# A nanobody against ribonuclease P protein component 4

The binder covered a patch of ribonuclease P protein component 4, from an unclassified Methanosphaera, where the end of one helix and the start of the next lie beside several loops and a short stretch of strand. Acidic and basic side chains mingled there with exposed backbone and a few nonpolar groups.

Target sequence: MSRRKRPKWTNNIALERMEILFNLAEKEFSKHPERSNRYVKLTRSISTRYNITLPRYWRGRFCKKCNSFLKPGANLRVRLSGDCISRTCLECGHTTRVLYTPKQD

Starting nanobody: QVQLQESGGGLVQPGGSLRLSCAASGFIFSNYNMRWYRQAPGEEREFVAFINKDGKLINYADSVKGRFTISRDNGKNTLYLQMNSLKPEDTAVYFCVASRTPFYYSWGQGTQVTVSS

All structures here were modeled, and every statement about binding is a prediction drawn from those models, not a measurement. Residues are numbered sequentially along each chain, without an antibody numbering scheme. Mutations always refer to the binder.

In the starting model, the binder's CDR1 met target E91 through N33 and R35, while CDR2 gathered around target L90. CDR3 lay across the target from P33 to K41 and reached its C66 and N67. Framework residues touched target S30, K31, G73 and A74. Each step was built on the best design so far and compared with it.

## The L90 patch and the surrounding binder loops

Step 1 made N59Q, and predicted affinity rose. In CDR2, N59 had rested only against target L90. Glutamine kept that contact, extended onto target G73 and A74, and hydrogen-bonded to the backbone of target L76, while binder F47 gave up its contact with G73. The extra methylene probably let the amide reach backbone that asparagine could not. N59Q was carried forward.

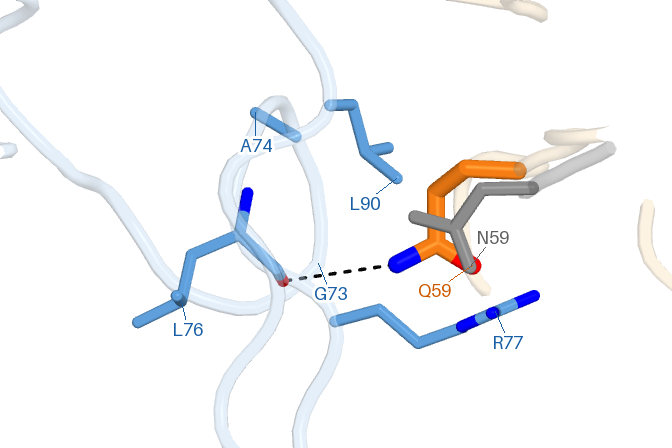
N59Q beside target G73, A74, L76, R77 and L90, with the old side chain in gray, the new one in orange and target residues in blue. These views use one predicted model apiece and draw its polar contacts as dashes; the description keeps to bonds found in a majority of the models.

With N31D + Q59N + Y104D in step 2, computed binding went down. Binder position 31 had no stable contact as either residue, and position 104 only grazed target E34 and R38 before and after. Asparagine at 59 withdrew to target L90 alone. That reversal of step 1 was the likeliest cause, although the added negative charges may have contributed.

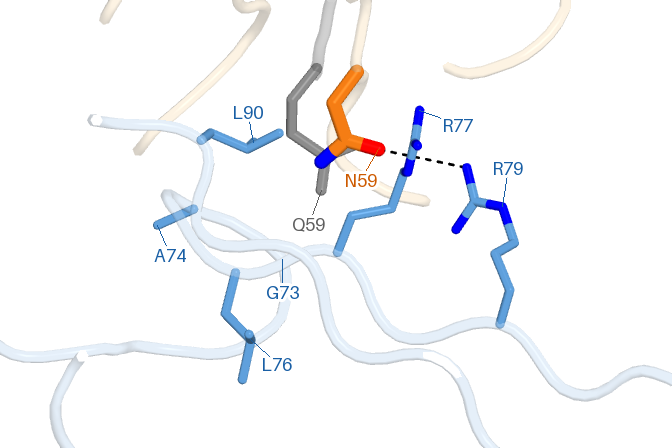
Q59N with target G73, A74, L76, R77, R79 and L90.

## Around E91 and the helix under CDR3

Step 3 combined N33T + L57E + Y105F, and predicted affinity fell sharply. Binder N33 had hydrogen-bonded to the backbone of target E91, and L57 had leaned on target L90. Binder Y105 had covered target P33 and E34 while hydrogen-bonding to E91. The variant could not be placed reliably on the target, so its contacts could not show which change mattered.

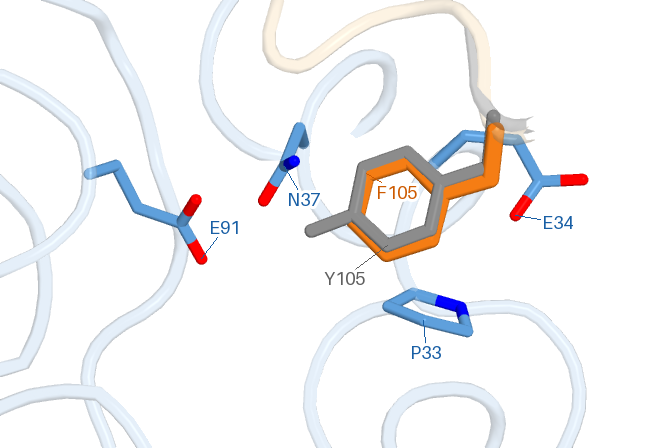
Y105F near target P33, E34, N37 and E91.

Predicted affinity was lower for N33T + N52T + F103Y in step 4. Threonine at 33 lost the bond to the target E91 backbone, and threonine at 52 lost a faint touch on target L90. Tyrosine at 103 kept the phenylalanine's packing against target N37, R38, K41 and N67, along with a backbone hydrogen bond to R38, and added a hydrogen bond to N67. Binder F50 also gained contact with target E91. The loss at 33 may have outweighed these gains.

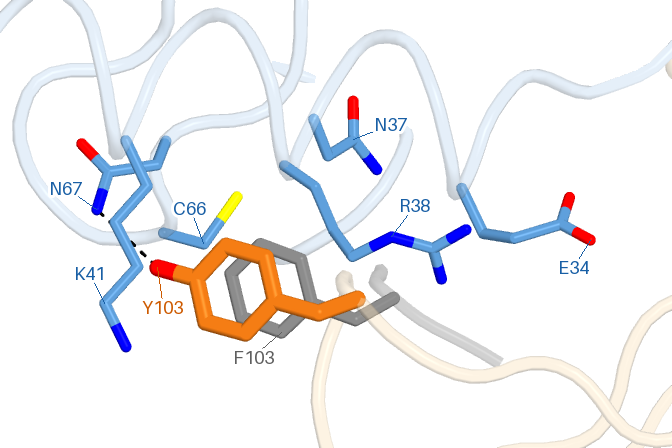
F103Y among target E34, N37, R38, K41, C66 and N67.

In step 5, Y32N + Q59N + Y104P was computed to be strongly unfavorable. No dependable binding geometry emerged. Binder Y32 had made no lasting target contact and Y104 very little, whereas Q59 had spanned target G73, A74, L76 and L90. Beyond shortening 59, the mutations might have disturbed the loops themselves, since proline restricts the backbone and an aromatic residue can support a loop from within.

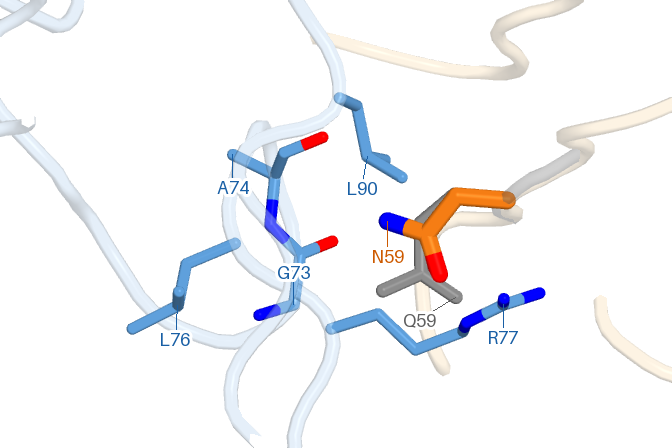
Q59N, with the variant laid onto the earlier design's pose, beside target G73, A74, L76, R77 and L90.

Step 6 introduced L57D + F103Y + Y104N and left predicted affinity about the same. Aspartate at 57 traded packing on target L90 for a salt bridge with target R77. Tyrosine at 103 added hydrogen bonds to target N67 and the backbone of C66, and position 104 remained marginal. The new polar contacts may only have offset the lost nonpolar one and the cost of shedding water. The step 1 design stayed in place.

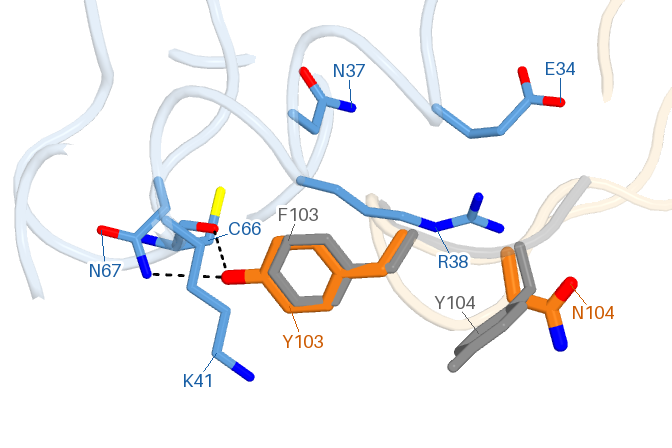
F103Y and Y104N with target E34, N37, R38, K41, C66 and N67.

N33T came alone in step 7, and computed binding went down. The asparagine's hydrogen bond to the backbone of target E91 disappeared, and threonine found no stable partner. Its hydroxyl sits closer to the main chain than asparagine's amide does, so it probably could not span the gap. This mutation could therefore have accounted for the decline in step 4.

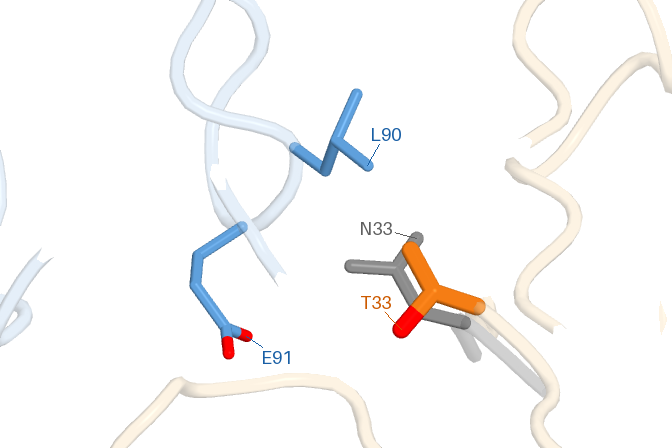
N33T next to target L90 and E91.

## The CDR3 residues facing P33, E34 and R38

Step 8 made Y105K, and predicted affinity was far lower. The tyrosine had lain over target P33 and E34 and bonded to target E91, but with lysine the model found no convincing placement for the binder. A positive charge might seem suited to the nearby glutamates, yet a flexible chain probably could not replace a flat ring stacked against proline.

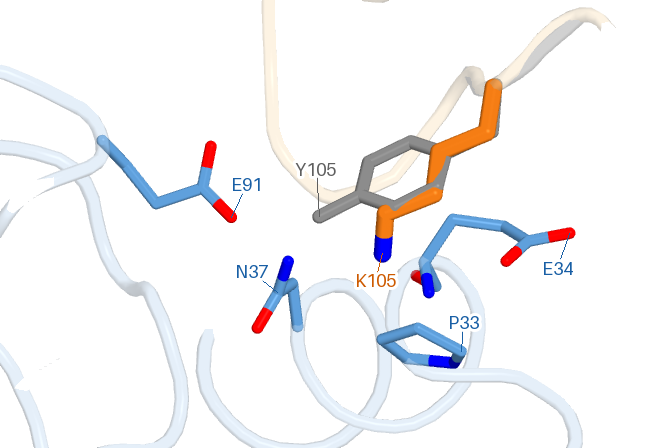
Y105K, with the variant laid onto the earlier design's pose, near target P33, E34, N37 and E91.

Computed binding went down steeply with Y105P in step 9. The complex was again too uncertain to assign contacts. Proline removed both the aromatic surface that had covered target P33 and E34 and the hydroxyl that had met E91, and it may also have bent CDR3.

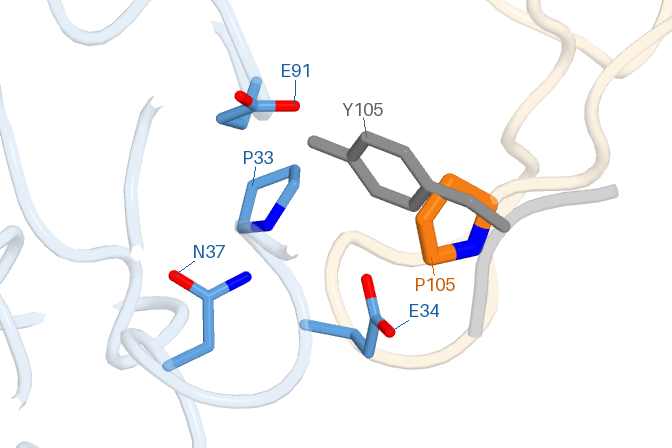
Y105P with target P33, E34, N37 and E91.

Y104F, in step 10, made no real difference to predicted affinity. Both rings merely brushed target E34 and R38, which suggested that the hydroxyl had little to do there. The mutation was not kept.

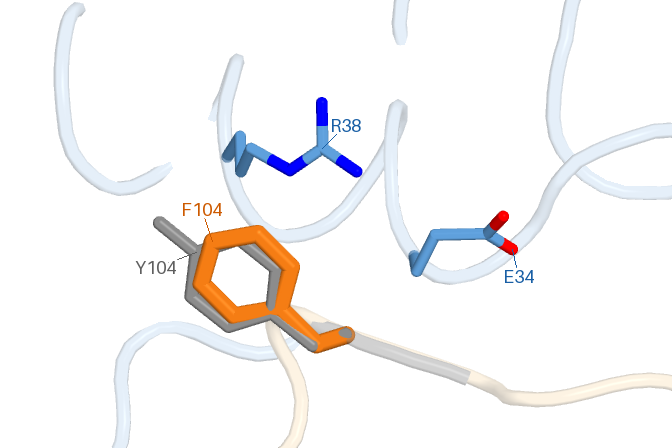
Y104F beside target E34 and R38.

## CDR2 and CDR3 on either side of E91

Step 11 brought L57M + S99D + F103Y, and predicted affinity fell. Methionine at 57 sat on target C92 instead of L90, aspartate at 99 lost the serine's slight contact with target E91, and tyrosine at 103 again bonded to target N67.

The whole binder shifted. Its Y37 gained a hydrogen bond to target E91, its E44 moved its packing from target K31 to S30, and its F47 moved from target A74 to L90. Binder N33 lost its bond to the E91 backbone. Repulsion between the new aspartate and E91 was one possible trigger, but it was not tested alone.

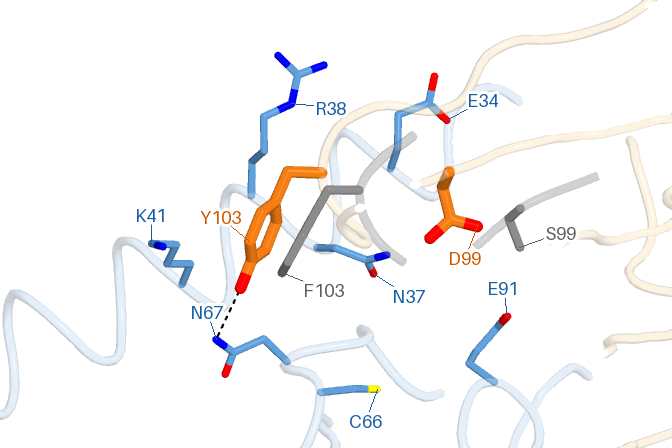
F103Y and S99D with target E34, N37, R38, K41, C66, N67 and E91.

For N52T + K56R + Y105F in step 12, predicted affinity was higher. Position 52 still only skimmed target L90, and position 56 stayed clear of the target. Phenylalanine at 105 remained on target P33 and E34 without the hydrogen bond to E91, while binder F50 gained contact with E91. These contacts did not clearly explain the improvement, though they suggested that the ring at 105 mattered more than its hydroxyl. All three mutations were carried forward.

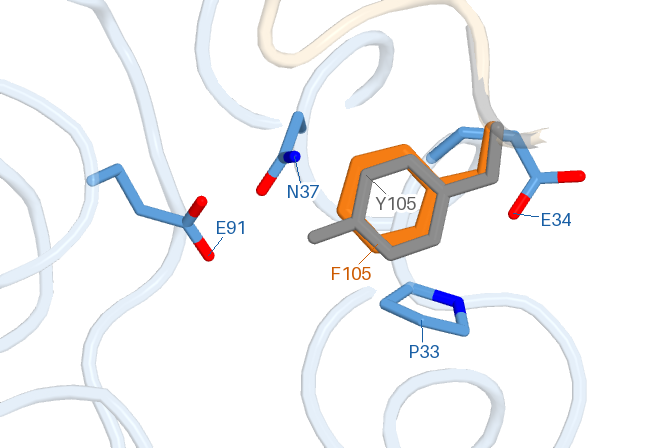
Y105F against target P33, E34, N37 and E91.

N33F + S99E + Y104I, step 13, was computed to be highly unfavorable, and the binder had no trustworthy position on the target. Phenylalanine could not supply N33's side-chain hydrogen bond to the target E91 backbone, and glutamate at 99 put a negative charge where serine had just reached E91. Either could have been responsible. Isoleucine replaced a tyrosine that had only grazed target E34.

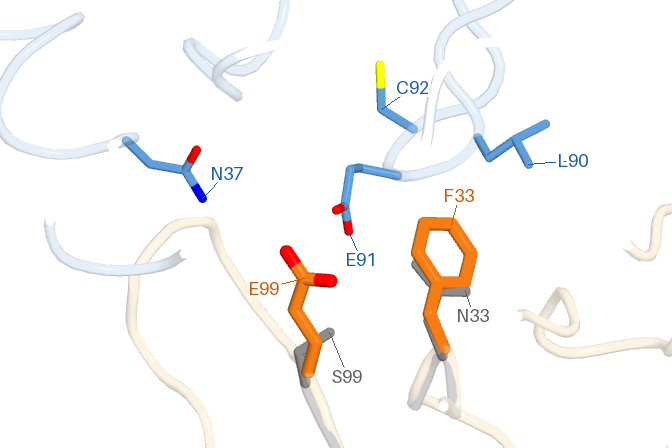
N33F and S99E, with the variant laid onto the earlier design's pose, near target N37, L90, E91 and C92.

## The R77 edge and the tip of CDR3

Step 14 made L57Y + P102W + F103E, and predicted affinity fell a long way. Binder L57 had contacted target L90, P102 had nestled against target N37 and C66 with a backbone hydrogen bond to N37, and F103 had lain along target N37, R38, K41 and N67. The variant yielded no reliable complex. Replacing compact, rigid proline with tryptophan may have crowded the site or reshaped the loop, but the effects could not be separated.

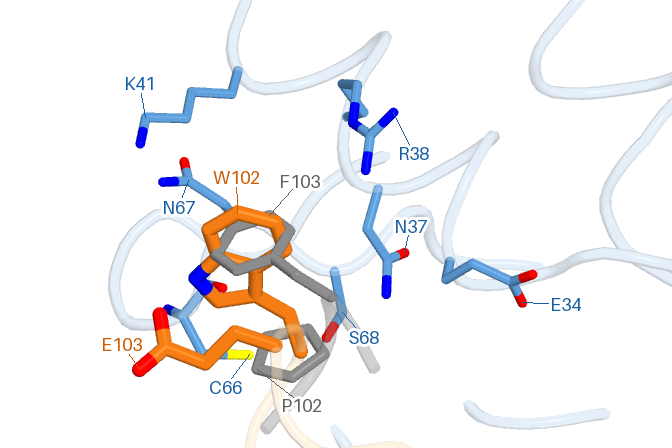
P102W and F103E among target E34, N37, R38, K41, C66, N67 and S68.

Computed binding went up with D54N + L57E + F103Q in step 15. Position 54 stayed off the target. Glutamate at 57 formed a salt bridge with target R77 and still packed on L90, a combination the shorter aspartate had not achieved in step 6. Glutamine at 103 kept the contacts with target N37, R38 and K41, left N67, and hydrogen-bonded to the backbone of C66.

Elsewhere, binder P102 gained contact with target E91 as binder F50 lost it, Y104 settled onto target R38, and W107 bonded to target E34. Both E57 and Q103 paired a packing stem with a polar tip, which plausibly suited this mixed surface, although neither was isolated. All three mutations were kept. L57E and Y105F had both been part of step 3, so that result had not ruled them out individually.

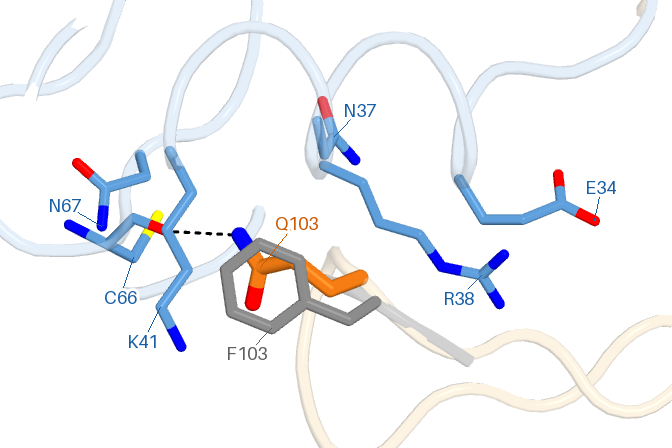
F103Q with target E34, N37, R38, K41, C66 and N67.

## The E91 backbone and the R38 rim

Step 16 applied N33T to this background, and predicted affinity was lower. Threonine now touched target E91 but made no hydrogen bond to its backbone. Binder F47 also lost target A74, and binder W107 lost its bond to target E34. Simple contact apparently did not substitute for the asparagine's bond.

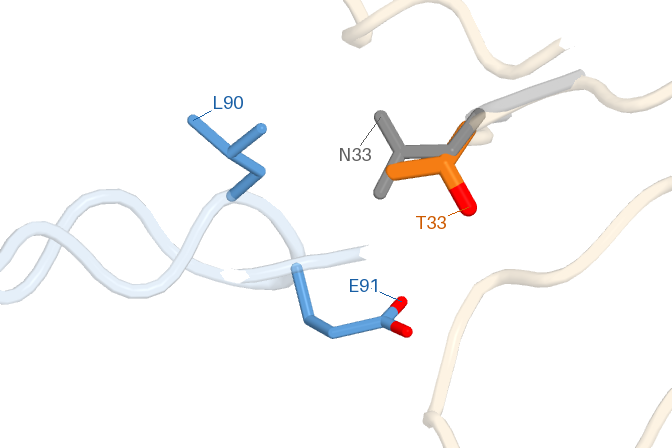
N33T beside target L90 and E91.

With Y104Q in step 17, computed binding held roughly level. Tyrosine had packed on target R38, whereas glutamine only skirted E34 and R38, so that packing seemed to contribute little. Y104 was retained.

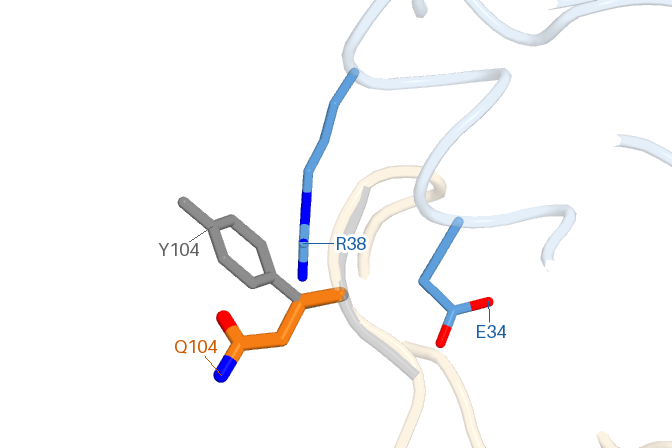
Y104Q near target E34 and R38.

## The resulting complex

The best design overall came from step 15 and carried N52T + D54N + K56R + L57E + Q-for-N at 59 + F103Q + Y105F. Its predicted affinity was far higher than the starting nanobody's, and its modeled interface was of moderate confidence.

Final nanobody: QVQLQESGGGLVQPGGSLRLSCAASGFIFSNYNMRWYRQAPGEEREFVAFITKNGREIQYADSVKGRFTISRDNGKNTLYLQMNSLKPEDTAVYFCVASRTPQYFSWGQGTQVTVSS

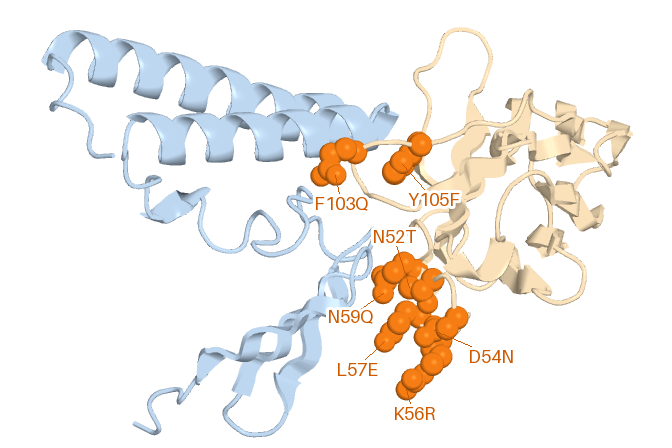
The whole final complex, with the target in pale blue, the binder in pale orange and the side chains that differ from the start as orange spheres.

## What this target wants from a binder

The predictions favored holding target E91 through a backbone hydrogen bond from binder N33, alongside a salt bridge from binder R35, which was never varied. They also favored glutamine over asparagine at binder position 59, where it covered target G73, A74 and L90, although its bond to L76 was absent from the final model. These two preferences rested on single mutations.

An aromatic ring at binder 105 suited target P33 and E34, and its hydroxyl appeared dispensable. Evidence from combined mutations pointed to glutamate at 57, reaching target R77 while staying on L90, and to glutamine at 103, lying along target N37, R38 and K41 and bonding to the C66 backbone. Binder P102 sat against target N37 and C66 in the best design. Binder 104 tolerated phenylalanine or glutamine with little predicted change.

The predictions argued against threonine at 33, asparagine at 59, and lysine or proline at 105. Less directly, they cautioned against acidic residues at 99 and bulky ones at 33 or 102. Extra hydrogen bonds alone were no guarantee, since tyrosine at 103 added them repeatedly without appearing in any design of higher predicted affinity.